Refining a minibinder against a Schizophora dehydrogenase

The target is a dehydrogenase from Schizophora: MADQLKSKIAVVTGASSGIGAAVVKDLLKLHLVVIGLARRIERVAELKQQLSAEEQQRLHVMHCDVTNAANVAEVFKKITLNHGPVHVLVNNAGCLRMGQLCDMPAEQIEEVLHTNVMGLIHCTRHAFAAMKEAAEAANAQPSGHVILINSILGHKVPVIPGHVPSLNIYPATKYAVTAINEIYRQEFRALGTRIKVTSISPGLVDTELITEEQKKICHGIILQPEDVSRAVMFALTSPPHVSIYELTIKPAGDMI

The starting binder is: SRLLTIDETARNLERNGSSPELAEELAEFFAANGIRLTEEDFENNSADEVTQKVIKFMASALI

Folding the sequences together gives this model.
């Protein structure tokens, strides 16, 4: 199954750090050509230092603000022109703003919605168009795989005892991703394609957004970005007749 | 630095300022979300301060 991915084009949004960077590295190990999309592309230099020279030749980085539909359209047009049709899309770009819906700045709510939901849709629309065009040129059914980096918050809205909630719209955007996973699966099937879609719902992940001081409270009980990437690779390397719908992964807990 | 049980976490929260009912609820919430604390986490920290550290960590780790 991994050999069928060799030399295929993968696009990863939010590629500069965290889960996105881990996915980029693992895709390169599977011999894909990888296009990393990020708002701040300078951080990709640190990632490149961890790669072989051959892997670096297959990694391409482009600035992309996923909330900007025109920017996304331009980026995907250039990817197809310069590298070929997208076969794998990993929707990983996302953000969180703390506050209460009741009184936080509306533009912060809109930013989270536009990044986590609309940005995912913008990228998926263009990936689908590219997969469809490639299939027409090859006189074949469209094929590919769309990965949605979701969250355990796409499946529950947490209540912290005795404390004012502050996650506001973020769980709502991840619930939307949960629903969008099913909607795209239905559309891709109904439109006569072999395109798969998978939602990956991690719990707490150790990323660069966590300071060393903040990390002290977890005592090593946390997912690593590589754990999430392994789940992505499991879905991508599944046999053609297998469709992974949803994977939820969490740190193993000790209840004693 | 030994990881505390749910009961031990609740007792430390209560000792450090939470009501008994809230301490039990928080200890269960932490366990359900994979948060395991040590006695050292409570040294020089009120129950609210420990809880705020957990909340900030969880928010940063959810993205």

All structures and outcomes here are computed rather than measured, with each effect judged by comparing predicted interfaces.

The first candidate is L22I+R36Y+S60A. The binder's helical L22 and S60 rest on the target's P161 and I210 respectively, while its loop residue R36 lies against target I221 and forms a salt bridge with D254. With these changes, the binder is predicted to bind about as before, so they are set aside. I22 and A60 keep the old contacts, and Y36 meets target I221 and G253. New packing may offset the lost salt bridge.

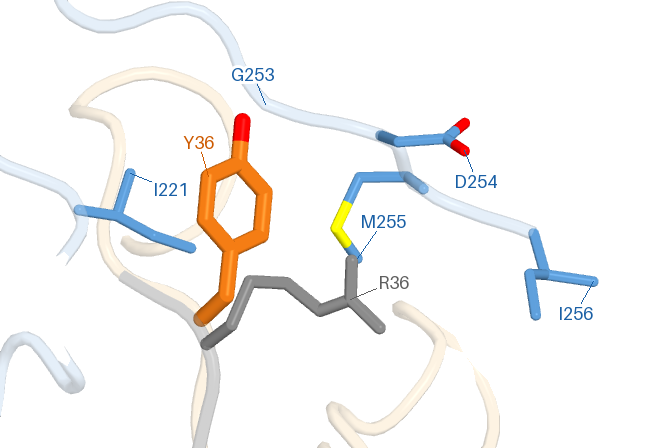
R36Y near target I221, G253 and D254, with the old side chain gray, the new one orange and target residues blue. Here and below, any dashes link polar atoms that lie close in one sampled model; only those that persist from model to model count as bonds in the text.

Next comes E25Y+R36Y+I63V, again replacing the salt-bridging R36. Binder E25, in the second helix, touches target P161, and the terminal I63 touches target L96 and L209. Against the best design so far, predicted binding is far weaker. The model finds no reliable placement, leaving no contacts to explain the drop.

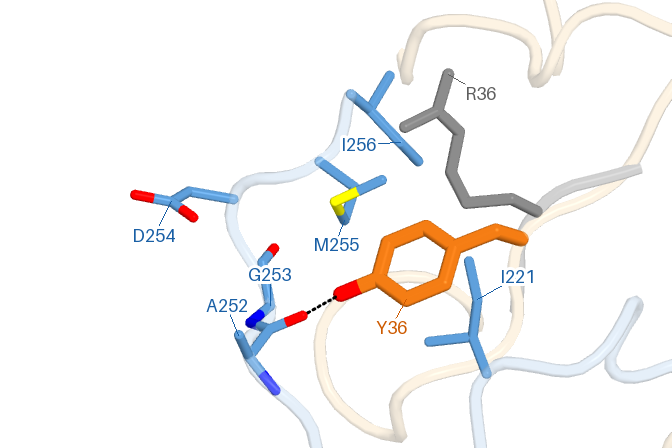
R36Y beside target I221, D254 and M255.

R36Q+K53H+F57I alters R36 and two residues of the binder's fourth helix: K53, which grazes target I217, and F57, which sits among target I210, I217, C218 and I222. In the prediction, this binder appears to bind much less tightly. Its position on the target is uncertain. Isoleucine may fill F57's hydrophobic pocket poorly, though the lost charges could also matter.

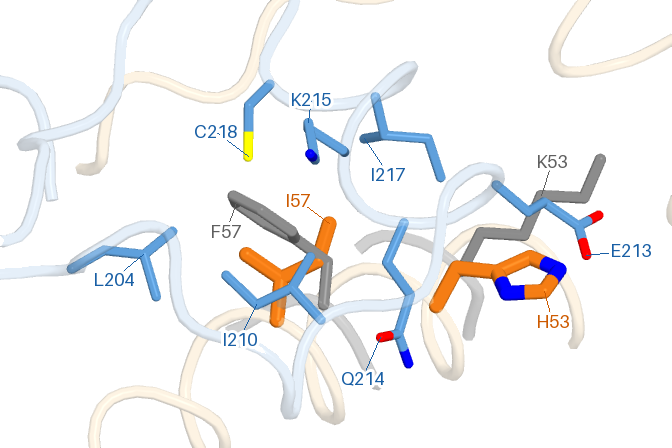
F57I and K53H near target I210, I217 and C218.

In E25V+L26A+F57Q, binder E25 and L26 both start against target P161, and F57 in its pocket. This mutant should, by the model, bind far less avidly than the best design so far. No dependable arrangement emerges. Plausibly, alanine covers less of the proline, and polar glutamine suits a greasy pocket badly.

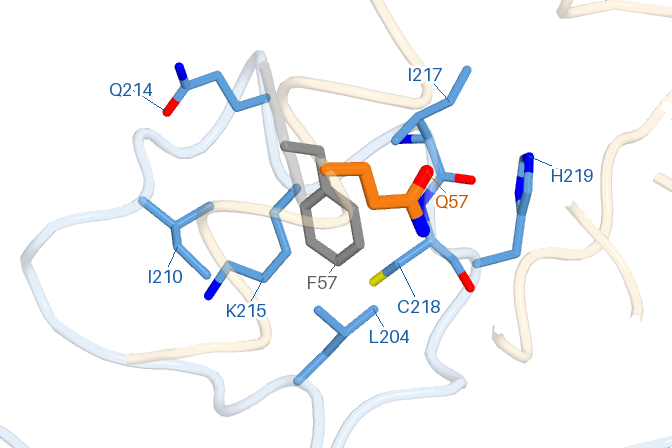
F57Q laid onto the earlier design's pose, near target I210, I217 and C218.

L26I+K53Y+L62F revisits binder L26, on target P161, and K53, at the edge of target I217. Binder L62 nestles against target L153 and L204, its backbone hydrogen-bonded to Y170. Once these changes are made, the binder is predicted to hold far more loosely. It has no settled position. One possibility is that a rigid ring does not fit the space leucine occupies.

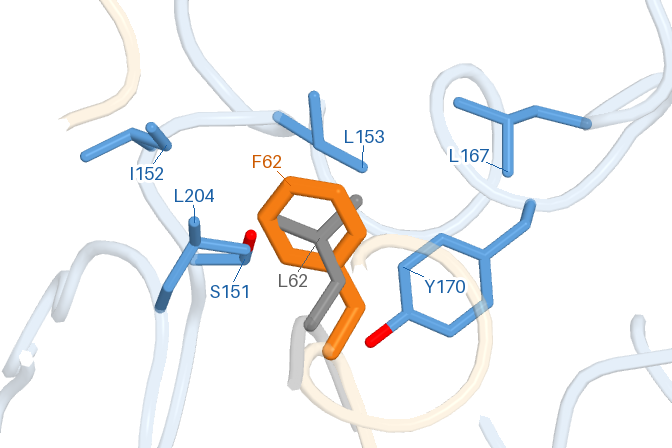
L62F among target L153, Y170 and L204.

L3P+F29I+T51Y changes three separate regions. Binder L3 leans on target H219, F29 covers the target loop of V159, I160 and P161, and T51 meets target H163. Compared with the best design so far, computed binding is much weaker. The complex is too uncertain to read, but losing a broad ring over that nonpolar loop could contribute.

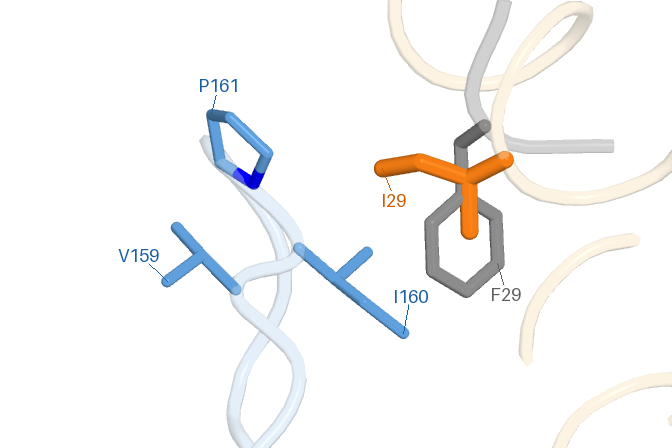
F29I by target V159, I160 and P161.

The next candidate is I6W+N33Q+A61K. Binder I6 has no consistent target contact, and N33 hydrogen-bonds to target K156. Binder A61 tucks against target L204 and I210 while pairing its backbone with V205. The modelled binder appears to grip far less tightly, and cannot be placed with confidence. A long, charged lysine may be hard to accommodate where backbones come so close.

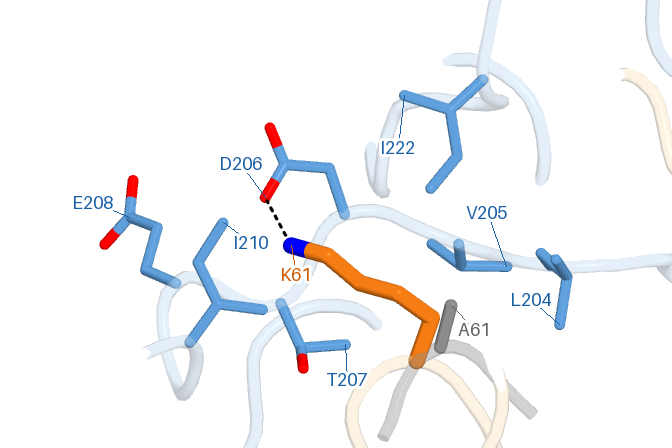
A61K near target L204, V205 and I210.

F29K+F57Y+A59P replaces the binder's rings on the target's V159 loop and I210 pocket, along with A59, which touches target M98. The mutant is expected to bind much less avidly. No trustworthy complex results, and each change is suspect: lysine puts charge on a nonpolar patch, tyrosine adds a hydroxyl to the pocket, and proline disrupts helical hydrogen bonding.

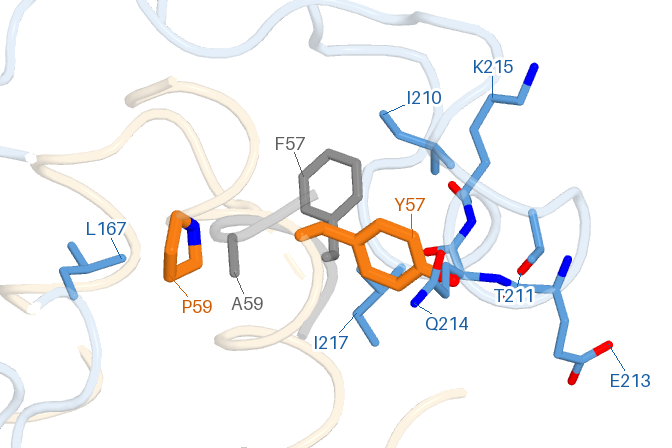
F57Y and A59P laid onto the earlier design's pose, near target L167, I210 and I217.

In D48Q+S60A+I63V, binder D48 starts with a hydrogen bond to target H163, S60 rests on target I210, and I63 lies against target L96 and L209. With this variant adopted, the binder is predicted to bind more tightly, making it the best design so far. Q48 keeps the hydrogen bond and also packs against the histidine, while A60 and V63 retain their partners. Glutamine's reach and alanine's preference for helices may help, though no change is tested alone.

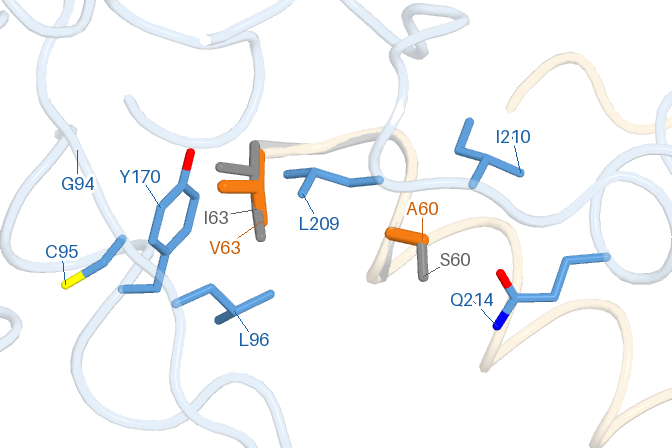
I63V and S60A near target L96, L209 and I210.

Building on that design, E25S+T38I+L62S alters binder E25 on target P161, T38 on target H219, and L62, now against target I152, L153 and L204. Of the two designs, the variant is predicted to bind more weakly. S25 and I38 keep their contacts, but S62 only brushes target L153, Y170 and L204. Serine probably leaves this hydrophobic site underfilled.

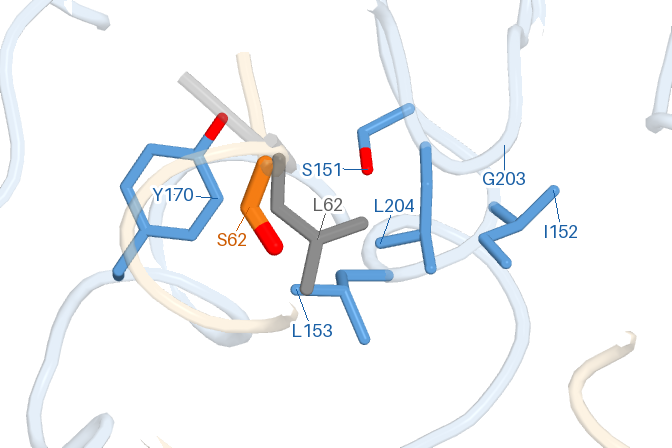
L62S among target I152, L153, Y170 and L204.

E25N+A61P+L62M changes the same binder E25 and L62, plus A61, whose backbone bonds to target V205. By the calculation, the binder appears to bind far less tightly. No convincing placement is found. Proline lacks an amide hydrogen and restricts the backbone, so it may upset the pairing with V205.

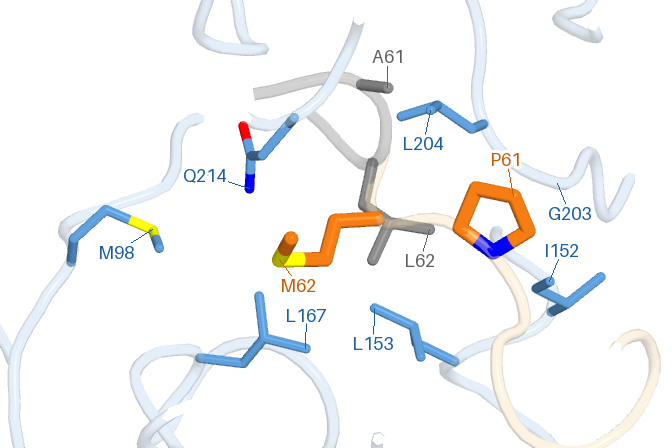
L62M and A61P near target I152, L153 and L204.

D41Q+F57L+L62K changes the pocket-filling binder residues F57 and L62, together with D41 in the third helix, which touches target I217 and hydrogen-bonds to H219. Predictions say this mutant should bind far less avidly. Its docking is unresolved. Burying lysine among leucines is likely costly, and leucine may not replace the ring at 57.

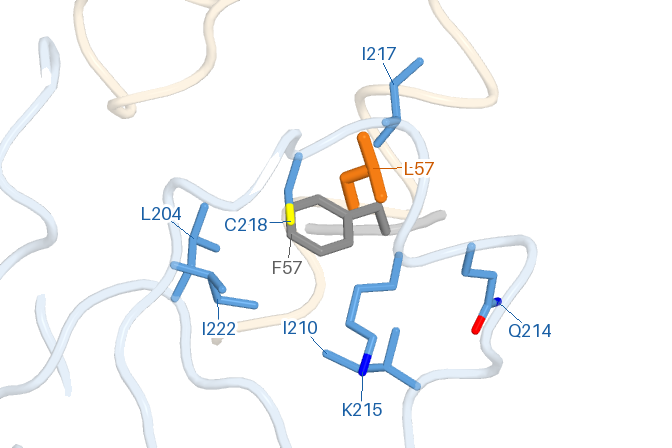
F57L laid onto the earlier design's pose, among target I210, I217, C218 and I222.

L22I+R36Y+D41I replaces binder L22 on target P161, R36 with its salt bridge to target D254, and D41 with its hydrogen bond to target H219. Once these changes are in, predicted binding is tighter, and this becomes the best design so far. I22 stays on P161, and I41 keeps only the I217 contact. Y36 packs on target I221, M255 and I256, hydrogen-bonds to the backbone of D254 and M255, and pairs its own backbone with H219. Binder A31 and G34 gain backbone bonds to target D254 and I221 respectively, though F29 loses some packing. This network probably outweighs the lost bonds. L22I and R36Y brought no net gain in the first candidate, so any benefit seems to depend on D41I or the changes adopted since.

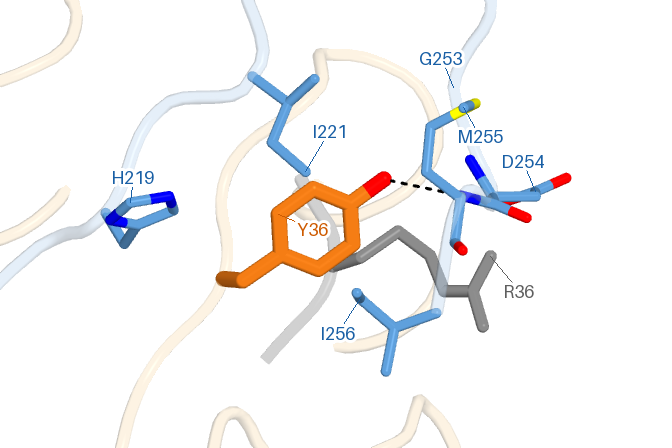
R36Y near target H219, I221, D254, M255 and I256.

In I6V+L26Y+A31E, binder I6 just reaches target D254, L26 rests on target P161, and A31 makes its backbone bond to D254. Set against the best design so far, the variant binds far more weakly in the model. There is no clear bound arrangement. Glutamate might repel D254, or tyrosine might crowd the P161 loop.

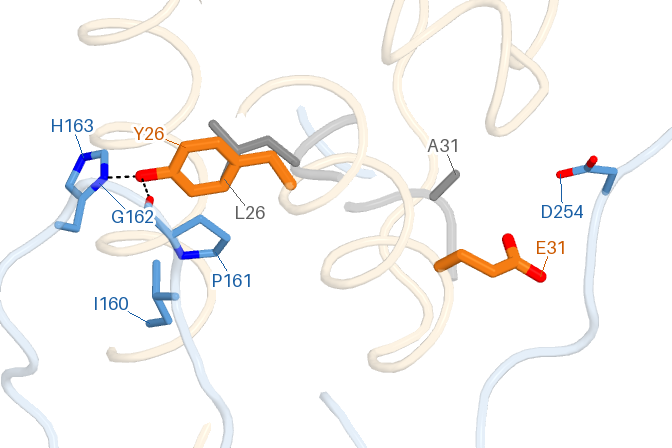
L26Y and A31E near target I160, P161 and D254.

I22K+E25W+M58F changes binder I22 and E25, both on target P161, and M58, on target L204. The binder appears, as modelled, to bind about as tightly, so the changes are not kept. All three retain their partners, and W25 adds target I160, while binder T51 loses target H163. These positions seem tolerant, although gains and losses could be cancelling.

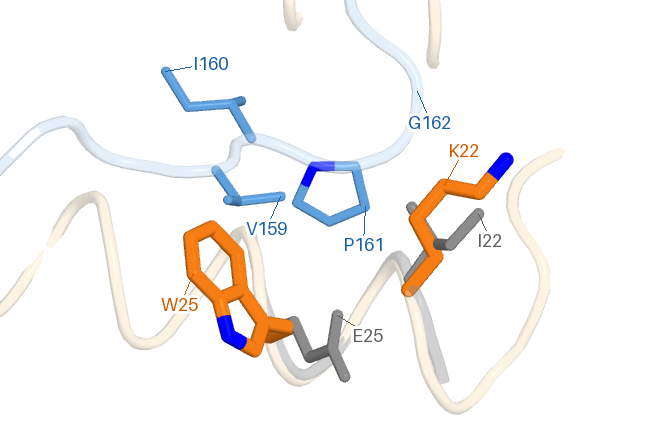
E25W and I22K beside target I160 and P161.

L3N+I35A+I55E replaces three hydrophobic binder residues: L3 on target H219 and I256, I35 on target L204, and I55 on target I160 and H163. The mutant should bind much less avidly, according to the prediction. The binder shifts, N3 moves to target D254, and A35 scarcely reaches L204. E55 gains hydrogen bonds to target H163 and S166, but the backbone bonds of binder A31 and G34 disappear. The new polar contacts apparently cannot repay the lost packing and backbone pairing.

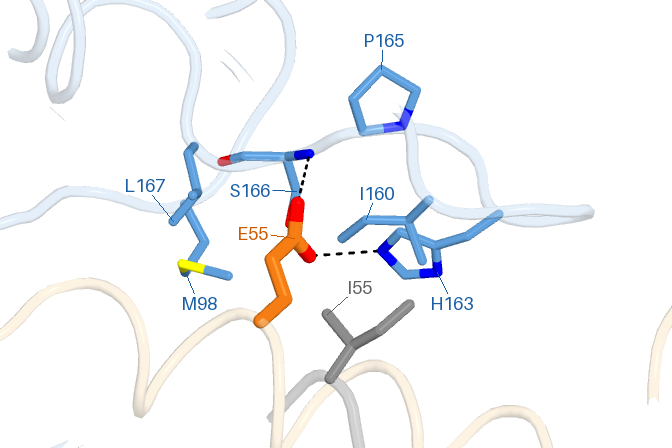
I55E near target I160, H163, S166 and L167.

In R2P+E25Y+I41V, binder R2 has no steady partner, E25 touches target P161, and I41 touches target I217. With this variant adopted, the binder is predicted to bind more tightly, and the changes are kept. Y25 packs on target V159 and P161 and hydrogen-bonds to the V159 backbone. P2 remains without steady contact, and V41 only skims I217. Tyrosine is the likeliest contributor, offering both a ring and a hydroxyl, but it is not tested alone.

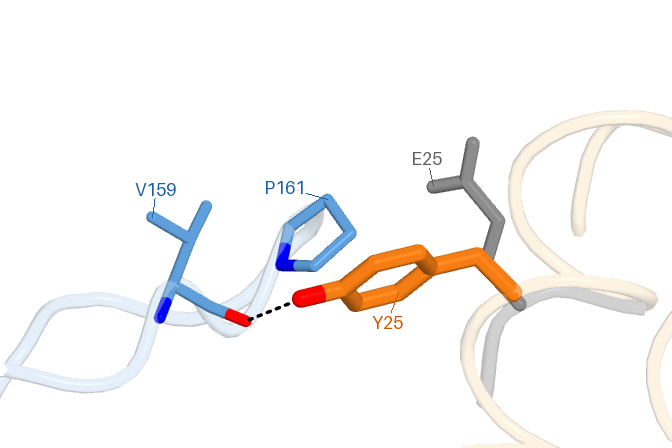
E25Y against target V159 and P161.

This last candidate is the best overall, with a confidently modelled interface and far stronger predicted binding than the start. It carries R2P+L22I+E25Y+R36Y+D41V+D48Q+S60A+I63V: SPLLTIDETARNLERNGSSPEIAEYLAEFFAANGIYLTEEVFENNSAQEVTQKVIKFMAAALV

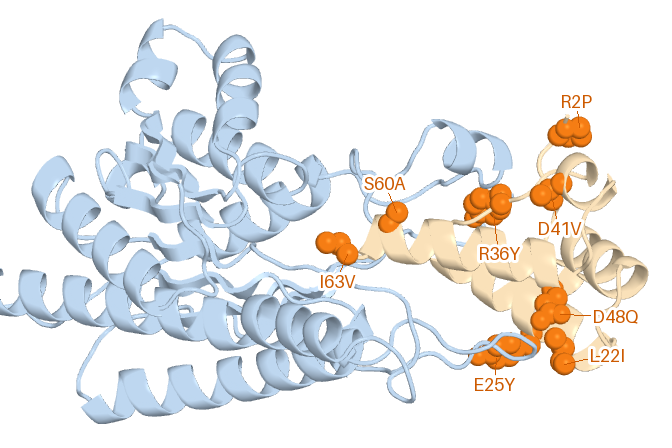
The final complex, with the target pale blue, the binder pale orange and side chains that differ from the start as orange spheres.

The predictions favor a hydrophobic end to the binder's fourth helix: F57 against target I210, C218 and I222, L62 against target L153 and L204, and a small A61 pairing its backbone with target V205. Every candidate replacing one of these fares worse, although always alongside other changes. Small nonpolar residues suit binder positions 59, 60 and 63, near target L96, M98 and L209.

On the target's P158 to H163 loop, the predictions favor the binder's nonpolar L26, F29 and I55, with tyrosine at 25 to reach the backbone. Around target H219, I221 and D254 to I256, they favor binder Y36 and the backbone bonds of A31 and G34 over the original salt bridge, with L3 and I35 adding packing. Binder positions 22 and 58 appear more forgiving.

The changes to avoid, on these predictions, are charged or polar side chains at the hydrophobic anchors and proline in the fourth helix. Context matters too: E25Y+R36Y+I63V is predicted to bind far more weakly on the starting design, yet all three belong to the final one.